Engineer: How does a small helical binder grip a site that mixes greasy side chains, exposed loop backbone and arginines? The target is a cyclase from Novosphingobium.

Target: MTPAFEKDDAPVTSSRDIEPDRELFAETVTIARSAGELYAFWRDPNNVALLVGPMASIVPLEDDRVRWTIIGPTGAAATWVSAISEDRTGSTLFWQSEQGGDVESGGRIDFLDGGLRGAVVRVTLAFTLSARSLGRIMTSHLNRQVRAHVRRILRSFKQMMEAHEIATAARHRRLLNNPSQ

Starting binder: GSFSELLRLYSEFFIAGAKEENGGKPVDPDKALEEAQKEMAKELKTEEDKELFKRIFKEVVKKLN

Predicted complex (target, then binder):
């Protein structure tokens, strides 16, 4: 038998699929929709823009990039660009922030078939404030607040997808783009 | 944003998280500042930066705590 210390025994539960030496967290929600529908929604940054706020906004850019802005309650702002770094169609999107922004962030969102209950959506990410002269700020308080924000976004996503509002928008988009449908 | 804007965002996140941990109630400002200064110690390299952070943190506490 190979000694146990040759194995990576640092993996945290299903909520942490990224290397254990990074400050990571995961948040999940179960949504009564197919994994494919949820993936397709998330793949389009214009749809994701509907979920963020009131303190955050997304502006889509070229090449699967998005500009994020967060504005705190006293008016301070942070801005950064993220891009899709890997796309596993129908199941997983990975993203990574570009260098030079106010935030360093990387992560993944998984869309897992949950059978009769719909799909499990899991966001796993690391998030730090970073200024060119300040360096990286990684703290438990920051992580707790970012986790709460991600949880609110996922809850909003569930409410939107289960309320059929996106199905209405997708039907309109389909009618406009493919009238024969 | 600017260095001071990022210090302010950090302070806002800190106070929001600390209050959440405290059942939504205000936290002790002096203890919060001391903890935040320890967390930021490696990032605040000059006395000018330390004084700037202290001023910003106290301002955020006054507004949001």
């Amino acid at each position: 038998m190979t000694p146990a210390f040759e194995k990576d025994d640092a993996p945290v539960t299903s909520s942490r699929d990224i290397e254990p030496d990074r400050e990571l967290f995961a948040e999940t929600v179960t949504i009564a929709r197919s994994a494919g529908e949820l993936y397709a929604f998330w793949r389009d940054p214009n749809n994701v823009a509907l979920l963020v706020g009131p303190m955050a906004s997304i502006v889509p850019l070229e090449d699967d990039r998005v500009r994020w802005t967060i504005i705190g309650p006293t008016g301070a702002a942070a801005t950064w660009v993220s891009a899709i770094s890997e796309d596993r169609t129908g199941s997983t999107l990975f993203w990574q922030s570009e260098q030079g922004g106010d935030v360093e962030s990387g992560g993944r969102i998984d869309f897992l078939d949950g059978g009769l209950r719909g799909a499990v959506v899991r966001v796993t990410l690391a998030f730090t404030l970073s200024a060119r002269s300040l360096g990286r700020i990684m703290t438990s308080h920051l992580n707790r607040q970012v986790r709460a924000h991600v949880r609110r976004i996922l809850r909003s996503f569930k409410q939107m997808m289960e309320a059929h509002e996106i199905a209405t928008a997708a039907r309109h988009r389909r009618l406009l783009n493919n009238p024969s449908q | 944003g600017s260095f001071s804007e990022l210090l302010r965002l950090y302070s806002e996140f800190f106070i929001a998280g600390a209050k959440e941990e405290n059942g939504g109630k205000p936290v002790d400002p002096d203890k919060a500042l001391e903890e935040a200064q320890k967390e930021m110690a490696k990032e605040l390299k000059t006395e000018e930066d330390k004084e700037l952070f202290k001023r910003i943190f106290k301002e955020v506490v006054k507004k949001l705590n």

Analyst: It has to cover nonpolar surface while satisfying the polar groups nearby. Every structure and effect here is a prediction, with no binding measurements behind it.

Engineer: The three-helix starting binder is our baseline. What about replacing its Gly17 with His and Leu64 with Ile?

Analyst: Gly17 grazes the target's His141 and Gln145, while Leu64 rests on its Pro73 and Thr74. Predicted binding is weaker, with no reliable pose. Histidine may crowd the target helix, though either replacement could be responsible.

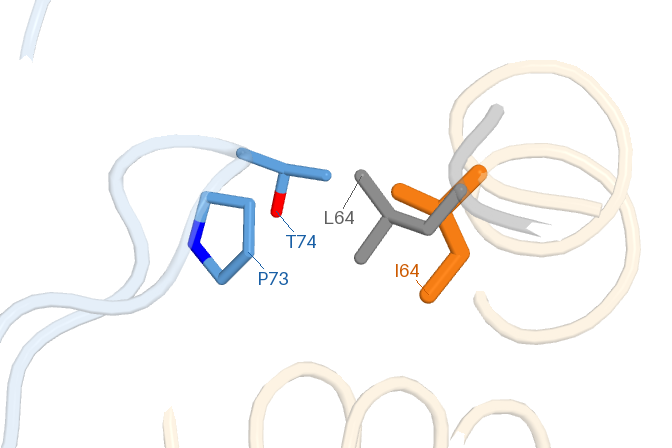
Leu64 to Ile near Pro73 and Thr74, with the old side chain gray, the new one orange and target residues blue. Dashes in these pictures mark polar contacts in a single prediction; the text follows the consensus of the predictions, so the two can differ.

Engineer: And Phe14 to Met, Glu39 to Asn and Met40 to Asn?

Analyst: Phe14 and Glu39 contact target His141, Glu39 also Thr139, and Met40 Ile137. Predicted binding hardly changes. Asn39 loses the hydrogen bond to His141, but binder Glu43 gains a salt bridge to Arg136, perhaps compensating.

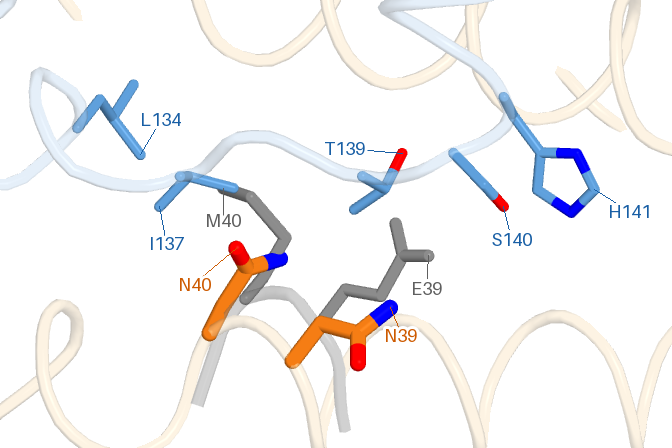
Glu39 to Asn and Met40 to Asn beside target Ile137, Thr139 and His141.

Engineer: Suppose we change Leu9 to Met, Ala16 to Leu and Glu39 to Gln?

Analyst: Leu9 lies on target Ala76 and Ala78, Ala16 on Gln145, and Glu39 by Thr139 and His141. The expected effect is about neutral. Met9 reaches Ile70 and Leu129, but Gln39 lacks the His141 bond, so gains and losses may cancel.

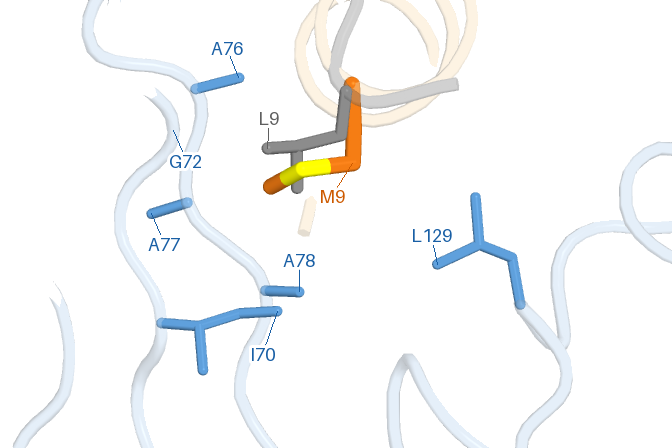
Leu9 to Met among target Ile70, Ala76, Ala78 and Leu129.

Engineer: What about Glu21 to Arg with Glu35 to Val?

Analyst: Glu21 forms a salt bridge with target Arg144, and Glu35 brushes His141. The pair is expected to hurt badly, and no dependable pose emerges. Arginine facing arginine probably turns attraction into repulsion.

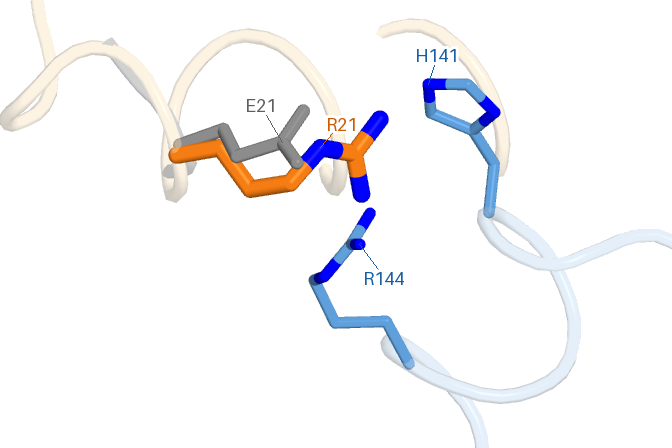
Glu21 to Arg, overlaid on the earlier pose, near target His141 and Arg144.

Engineer: How do Tyr10 to Gln, Glu21 to Asp and Leu64 to Val fare?

Analyst: Tyr10 touches target Ile137 and Thr139, Glu21 pairs with Arg144, and Leu64 covers Pro73 and Thr74. Predicted binding is stronger, making this the baseline. Gln10 meets Leu129, Asp21 keeps the salt bridge, Val64 retains Pro73, and binder Gly17 gains a backbone hydrogen bond to Arg144. Smaller side chains may let the binder settle differently.

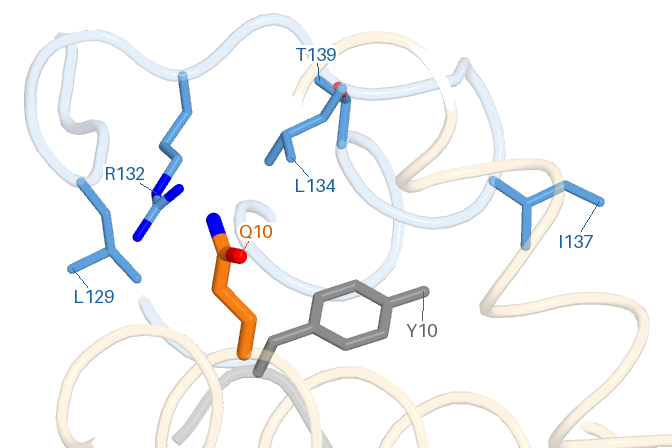
Tyr10 to Gln with target Leu129, Ile137 and Thr139.

Engineer: What follows from Glu5 to Val, Glu12 to Arg and Ala18 to Thr?

Analyst: Glu5 touches target Ala76, and Ala18 skims His141. Glu12 nestles against the Gly72 to Thr74 turn, hydrogen bonding to Thr74's side chain and backbone. Predicted binding is far weaker, without a trustworthy pose. Arginine cannot accept hydrogen bonds as glutamate does, a plausible cause.

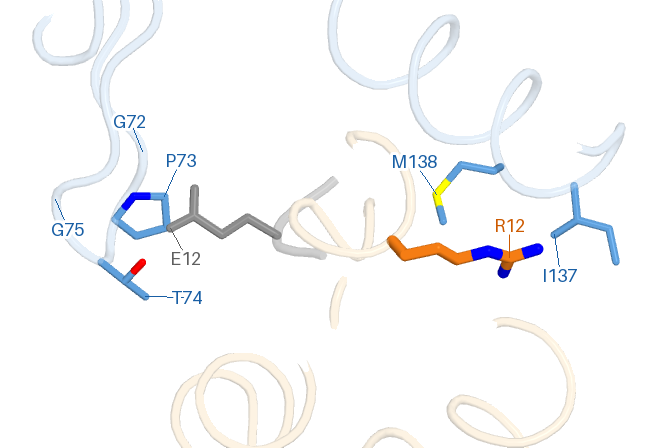
Glu12 to Arg, overlaid on the earlier pose, by target Gly72, Pro73 and Thr74.

Engineer: And Glu5 to Gln with Leu9 to Phe?

Analyst: Both sit on the target strand, Glu5 at Ala76 and Leu9 along Ala76 to Ala78. Together the replacements are expected to hurt. Phe9 extends to Ile70 and Leu129, while Gln5 makes no lasting contact. That loss might outweigh the added packing.

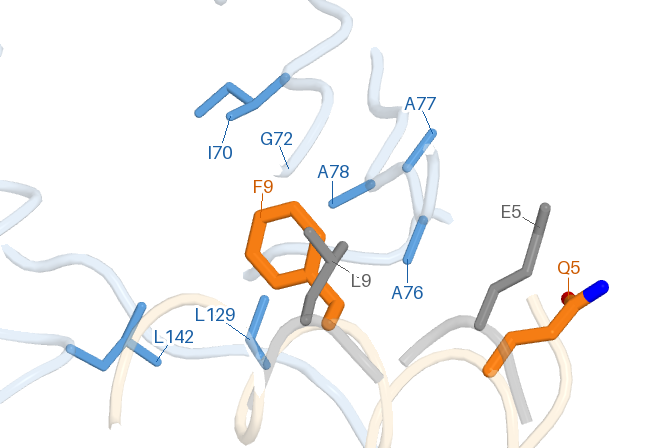
Leu9 to Phe and Glu5 to Gln near target Ile70, Ala76 and Leu129.

Engineer: What about Glu12 to Ala, Glu35 to Asp and Lys42 to Asn?

Analyst: Glu12 holds target Thr74, Glu35 touches Ile137, and Lys42 touches Ser133. This design is expected to hurt greatly, leaving the pose uncertain. Alanine cannot make Glu12's side-chain hydrogen bonds, which again suggests they matter.

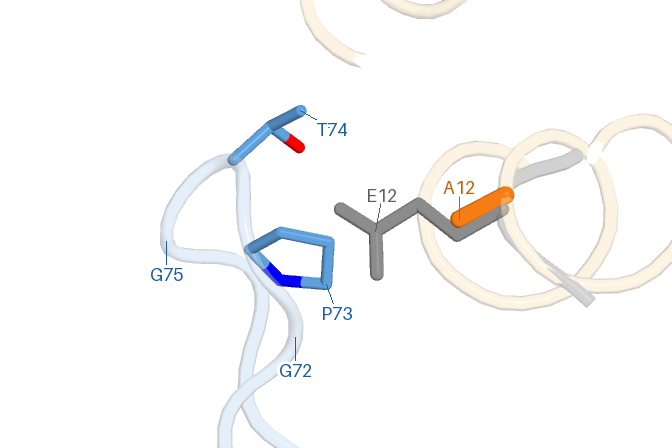
Glu12 to Ala, overlaid on the earlier pose, beside target Pro73 and Thr74.

Engineer: Consider Ala16 to Asn, Ala18 to His and Glu39 to Met.

Analyst: Ala16 meets target Gln145, and Ala18 grazes His141. In this baseline, Glu39 hydrogen bonds to the backbone of Arg136, Ile137 and Met138. Predicted binding is much weaker, and no convincing pose appears. Glu39 probably caps exposed amides where the target helix begins, as methionine cannot. The starting pose lacks these bonds, perhaps explaining its tolerance of Asn and Gln.

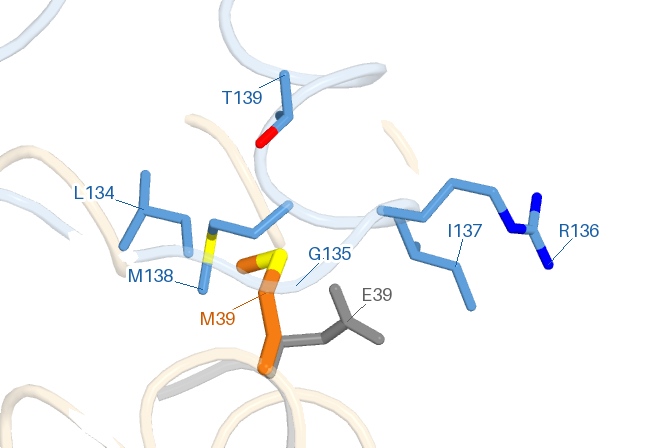
Glu39 to Met, overlaid on the earlier pose, at target Arg136, Ile137 and Met138.

Engineer: And Phe13 to Val with Lys58 to Glu?

Analyst: Phe13 leans on target Leu142 and Gln145, while Lys58 has no persistent contact. The pair is expected to help and becomes the baseline. Val13 adds Met138, His141 and a backbone hydrogen bond to Gln145. Its compactness may let the helices nest, although Glu58, still without contacts, could contribute through charge.

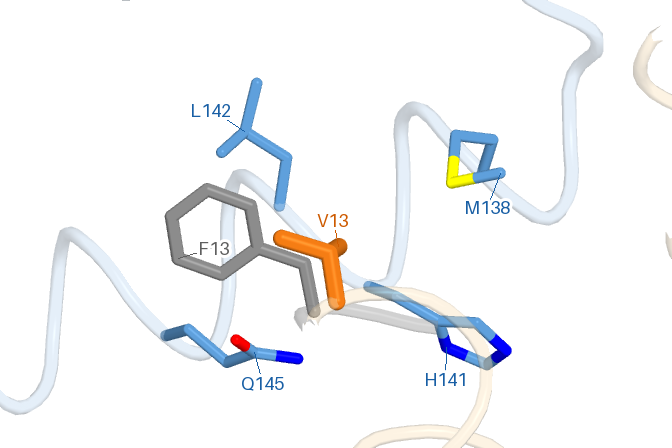
Phe13 to Val against target Met138, His141, Leu142 and Gln145.

Engineer: What happens with Glu5 to Tyr, Phe14 to Leu and Glu39 to Gly?

Analyst: Glu5 brushes target Ala76 and Ala77, Phe14 covers Met138, and Glu39 caps the helix. Predicted binding is far weaker. Tyr5 bonds to Ala77's backbone and Leu14 keeps Met138, but Gly39 only skims Gly135. The lost cap is a likely cause.

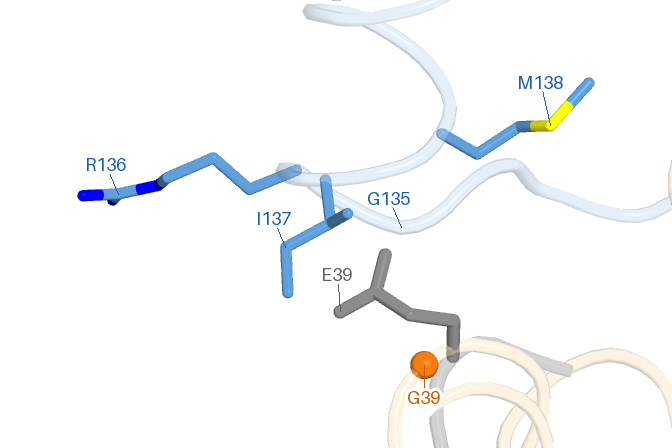
Glu39 to Gly beside target Gly135 through Met138.

Engineer: How about Gly1 to Ser, Val13 to Phe and Phe14 to Leu?

Analyst: Gly1's backbone bonds to target Asp102, Val13 nests between Met138 and Gln145, and Phe14 touches Met138. These are expected to hurt substantially. Ser1 adds bonds to Ala77 and Asp102, but the pose shifts, and both Phe13 and Leu14 lose Met138. The returning ring may wedge the helices apart.

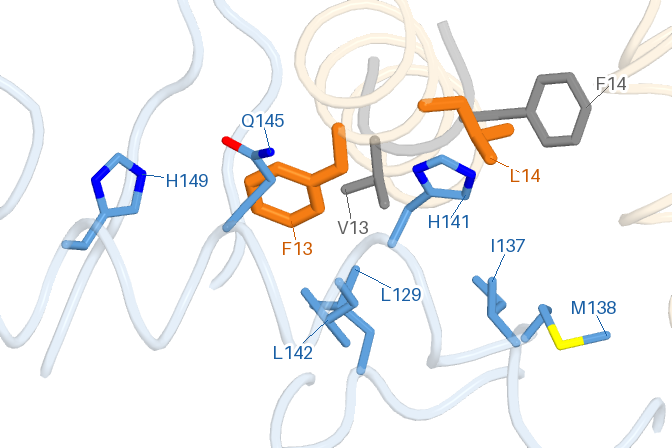
Val13 to Phe and Phe14 to Leu near target Met138, His141 and Gln145.

Engineer: And Gly1 to Ser, Leu9 to Phe and Lys63 to Ile?

Analyst: Gly1 bonds to target Asp102, Leu9 touches Ala76 and Ala78, and Lys63 touches Thr74. Predicted binding is stronger, so this becomes the baseline. Ser1 adds its bonds to Ala77 and Asp102, Phe9 reaches Ile70 and Leu129, and Ile63 stays on Thr74. Binder Glu5, retained this time, bonds to Ala77's backbone. Ser1 and Phe9 each appear in weaker predictions too, so their value probably depends on context.

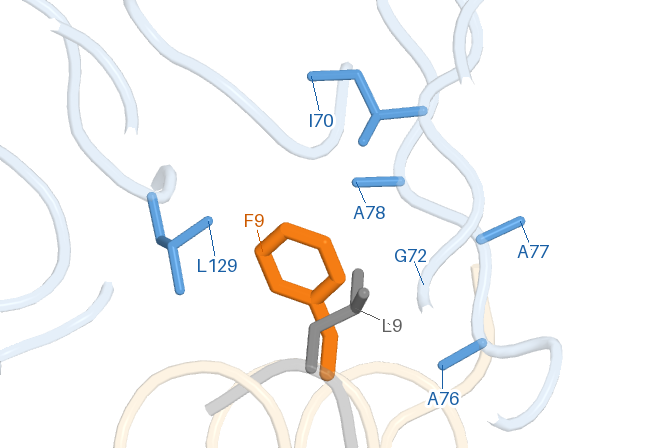
Leu9 to Phe among target Ile70, Ala76 and Leu129.

Engineer: What of Gln10 to Tyr with Val13 to Met?

Analyst: Gln10 touches target Leu129 and hydrogen bonds to Arg132, while Val13 fits against Met138, His141 and Leu142. The pair is expected to hurt severely. Tyr10 moves to Met138 and His141, losing the Arg132 bond, and Met13 loses Met138, Leu142 and the backbone bond to Gln145. Extra bulk probably spoils the fit.

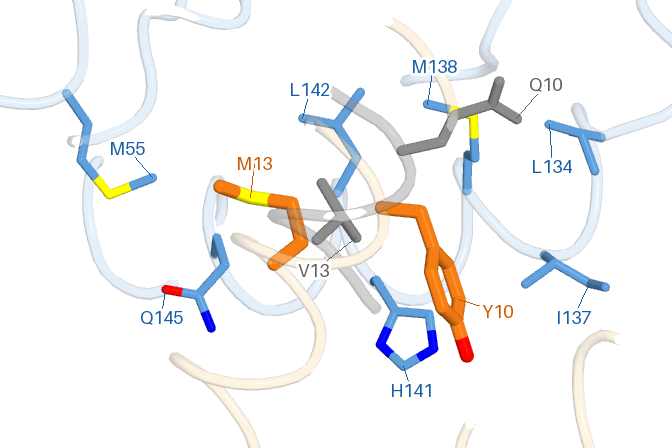
Val13 to Met and Gln10 to Tyr near target Met138, His141 and Gln145.

Engineer: Suppose we change Arg8 to Met, Phe9 to Pro and Glu39 to Tyr?

Analyst: Arg8 lies on target Ala76, Phe9 covers Ile70, Ala76 and Leu129, and Glu39 supplies the cap. Predicted binding is much weaker, with no settled pose. Proline likely disrupts the binder's first helix, and tyrosine is a poor substitute for a capping carboxylate.

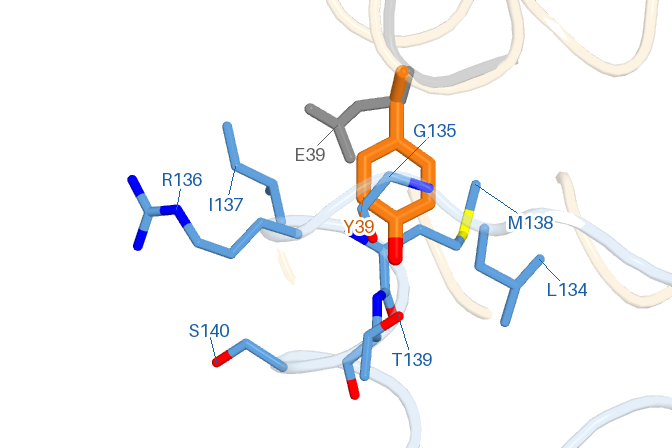
Glu39 to Tyr, overlaid on the earlier pose, by target Arg136, Ile137 and Met138.

Engineer: And Glu39 to Arg, Glu43 to His and Val60 to Tyr?

Analyst: Glu39 caps the target helix, Glu43 pairs with Arg132 and bonds to Ser133's backbone, and Val60 touches Thr74. This is expected to hurt heavily, and the pose is unresolved. Removing both acids beside a positively charged stretch plausibly explains it.

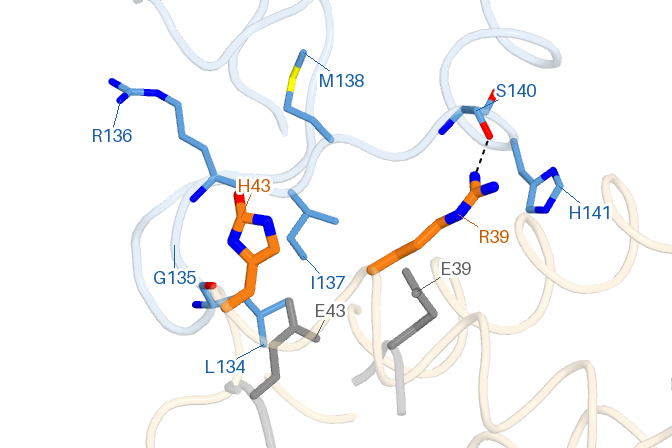
Glu39 to Arg and Glu43 to His near target Gly135 through Met138.

Engineer: Which design comes out best overall?

Analyst: The baseline with Ser1, Phe9, Gln10, Val13, Asp21, Glu58, Ile63 and Val64. Its predicted binding is far stronger than the start's, with a confidently modelled interface.

Final binder: SSFSELLRFQSEVFIAGAKEDNGGKPVDPDKALEEAQKEMAKELKTEEDKELFKRIFEEVVKIVN

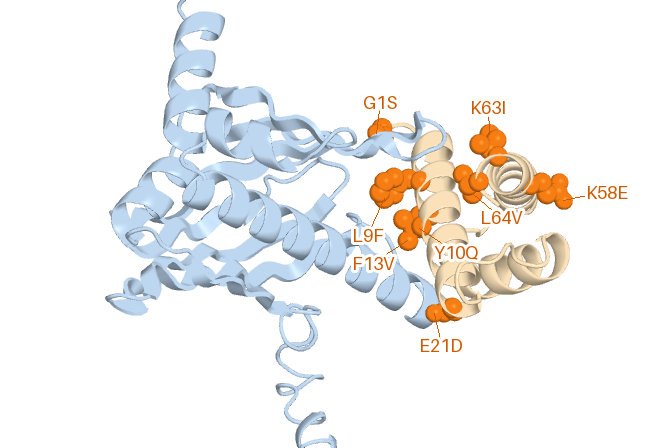
The final complex, target pale blue and binder pale orange, with side chains that differ from the start as orange spheres.

Engineer: So what does this target want from a binder?

Analyst: The predictions favor well-placed acids on the binder: Glu12 at the target's Thr74 turn, Glu39 at the backbone of Arg136 to Met138, Glu43 by Arg132, and Glu20 and Asp21 by Arg144. Between them, they favor compact Val13 against the target helix, polar Gln10 near Arg132, and nonpolar Phe9 over Ile70 and Leu129, accompanied by Ser1 and Glu5 bonding to Ala77. Aliphatic residues at binder positions 60, 63 and 64 cover Pro73 and Thr74. They disfavor removing or reversing the anchoring charges, bulk at positions 10 and 13, and proline within the first helix. Since replacements come in groups, each single-position preference remains an inference.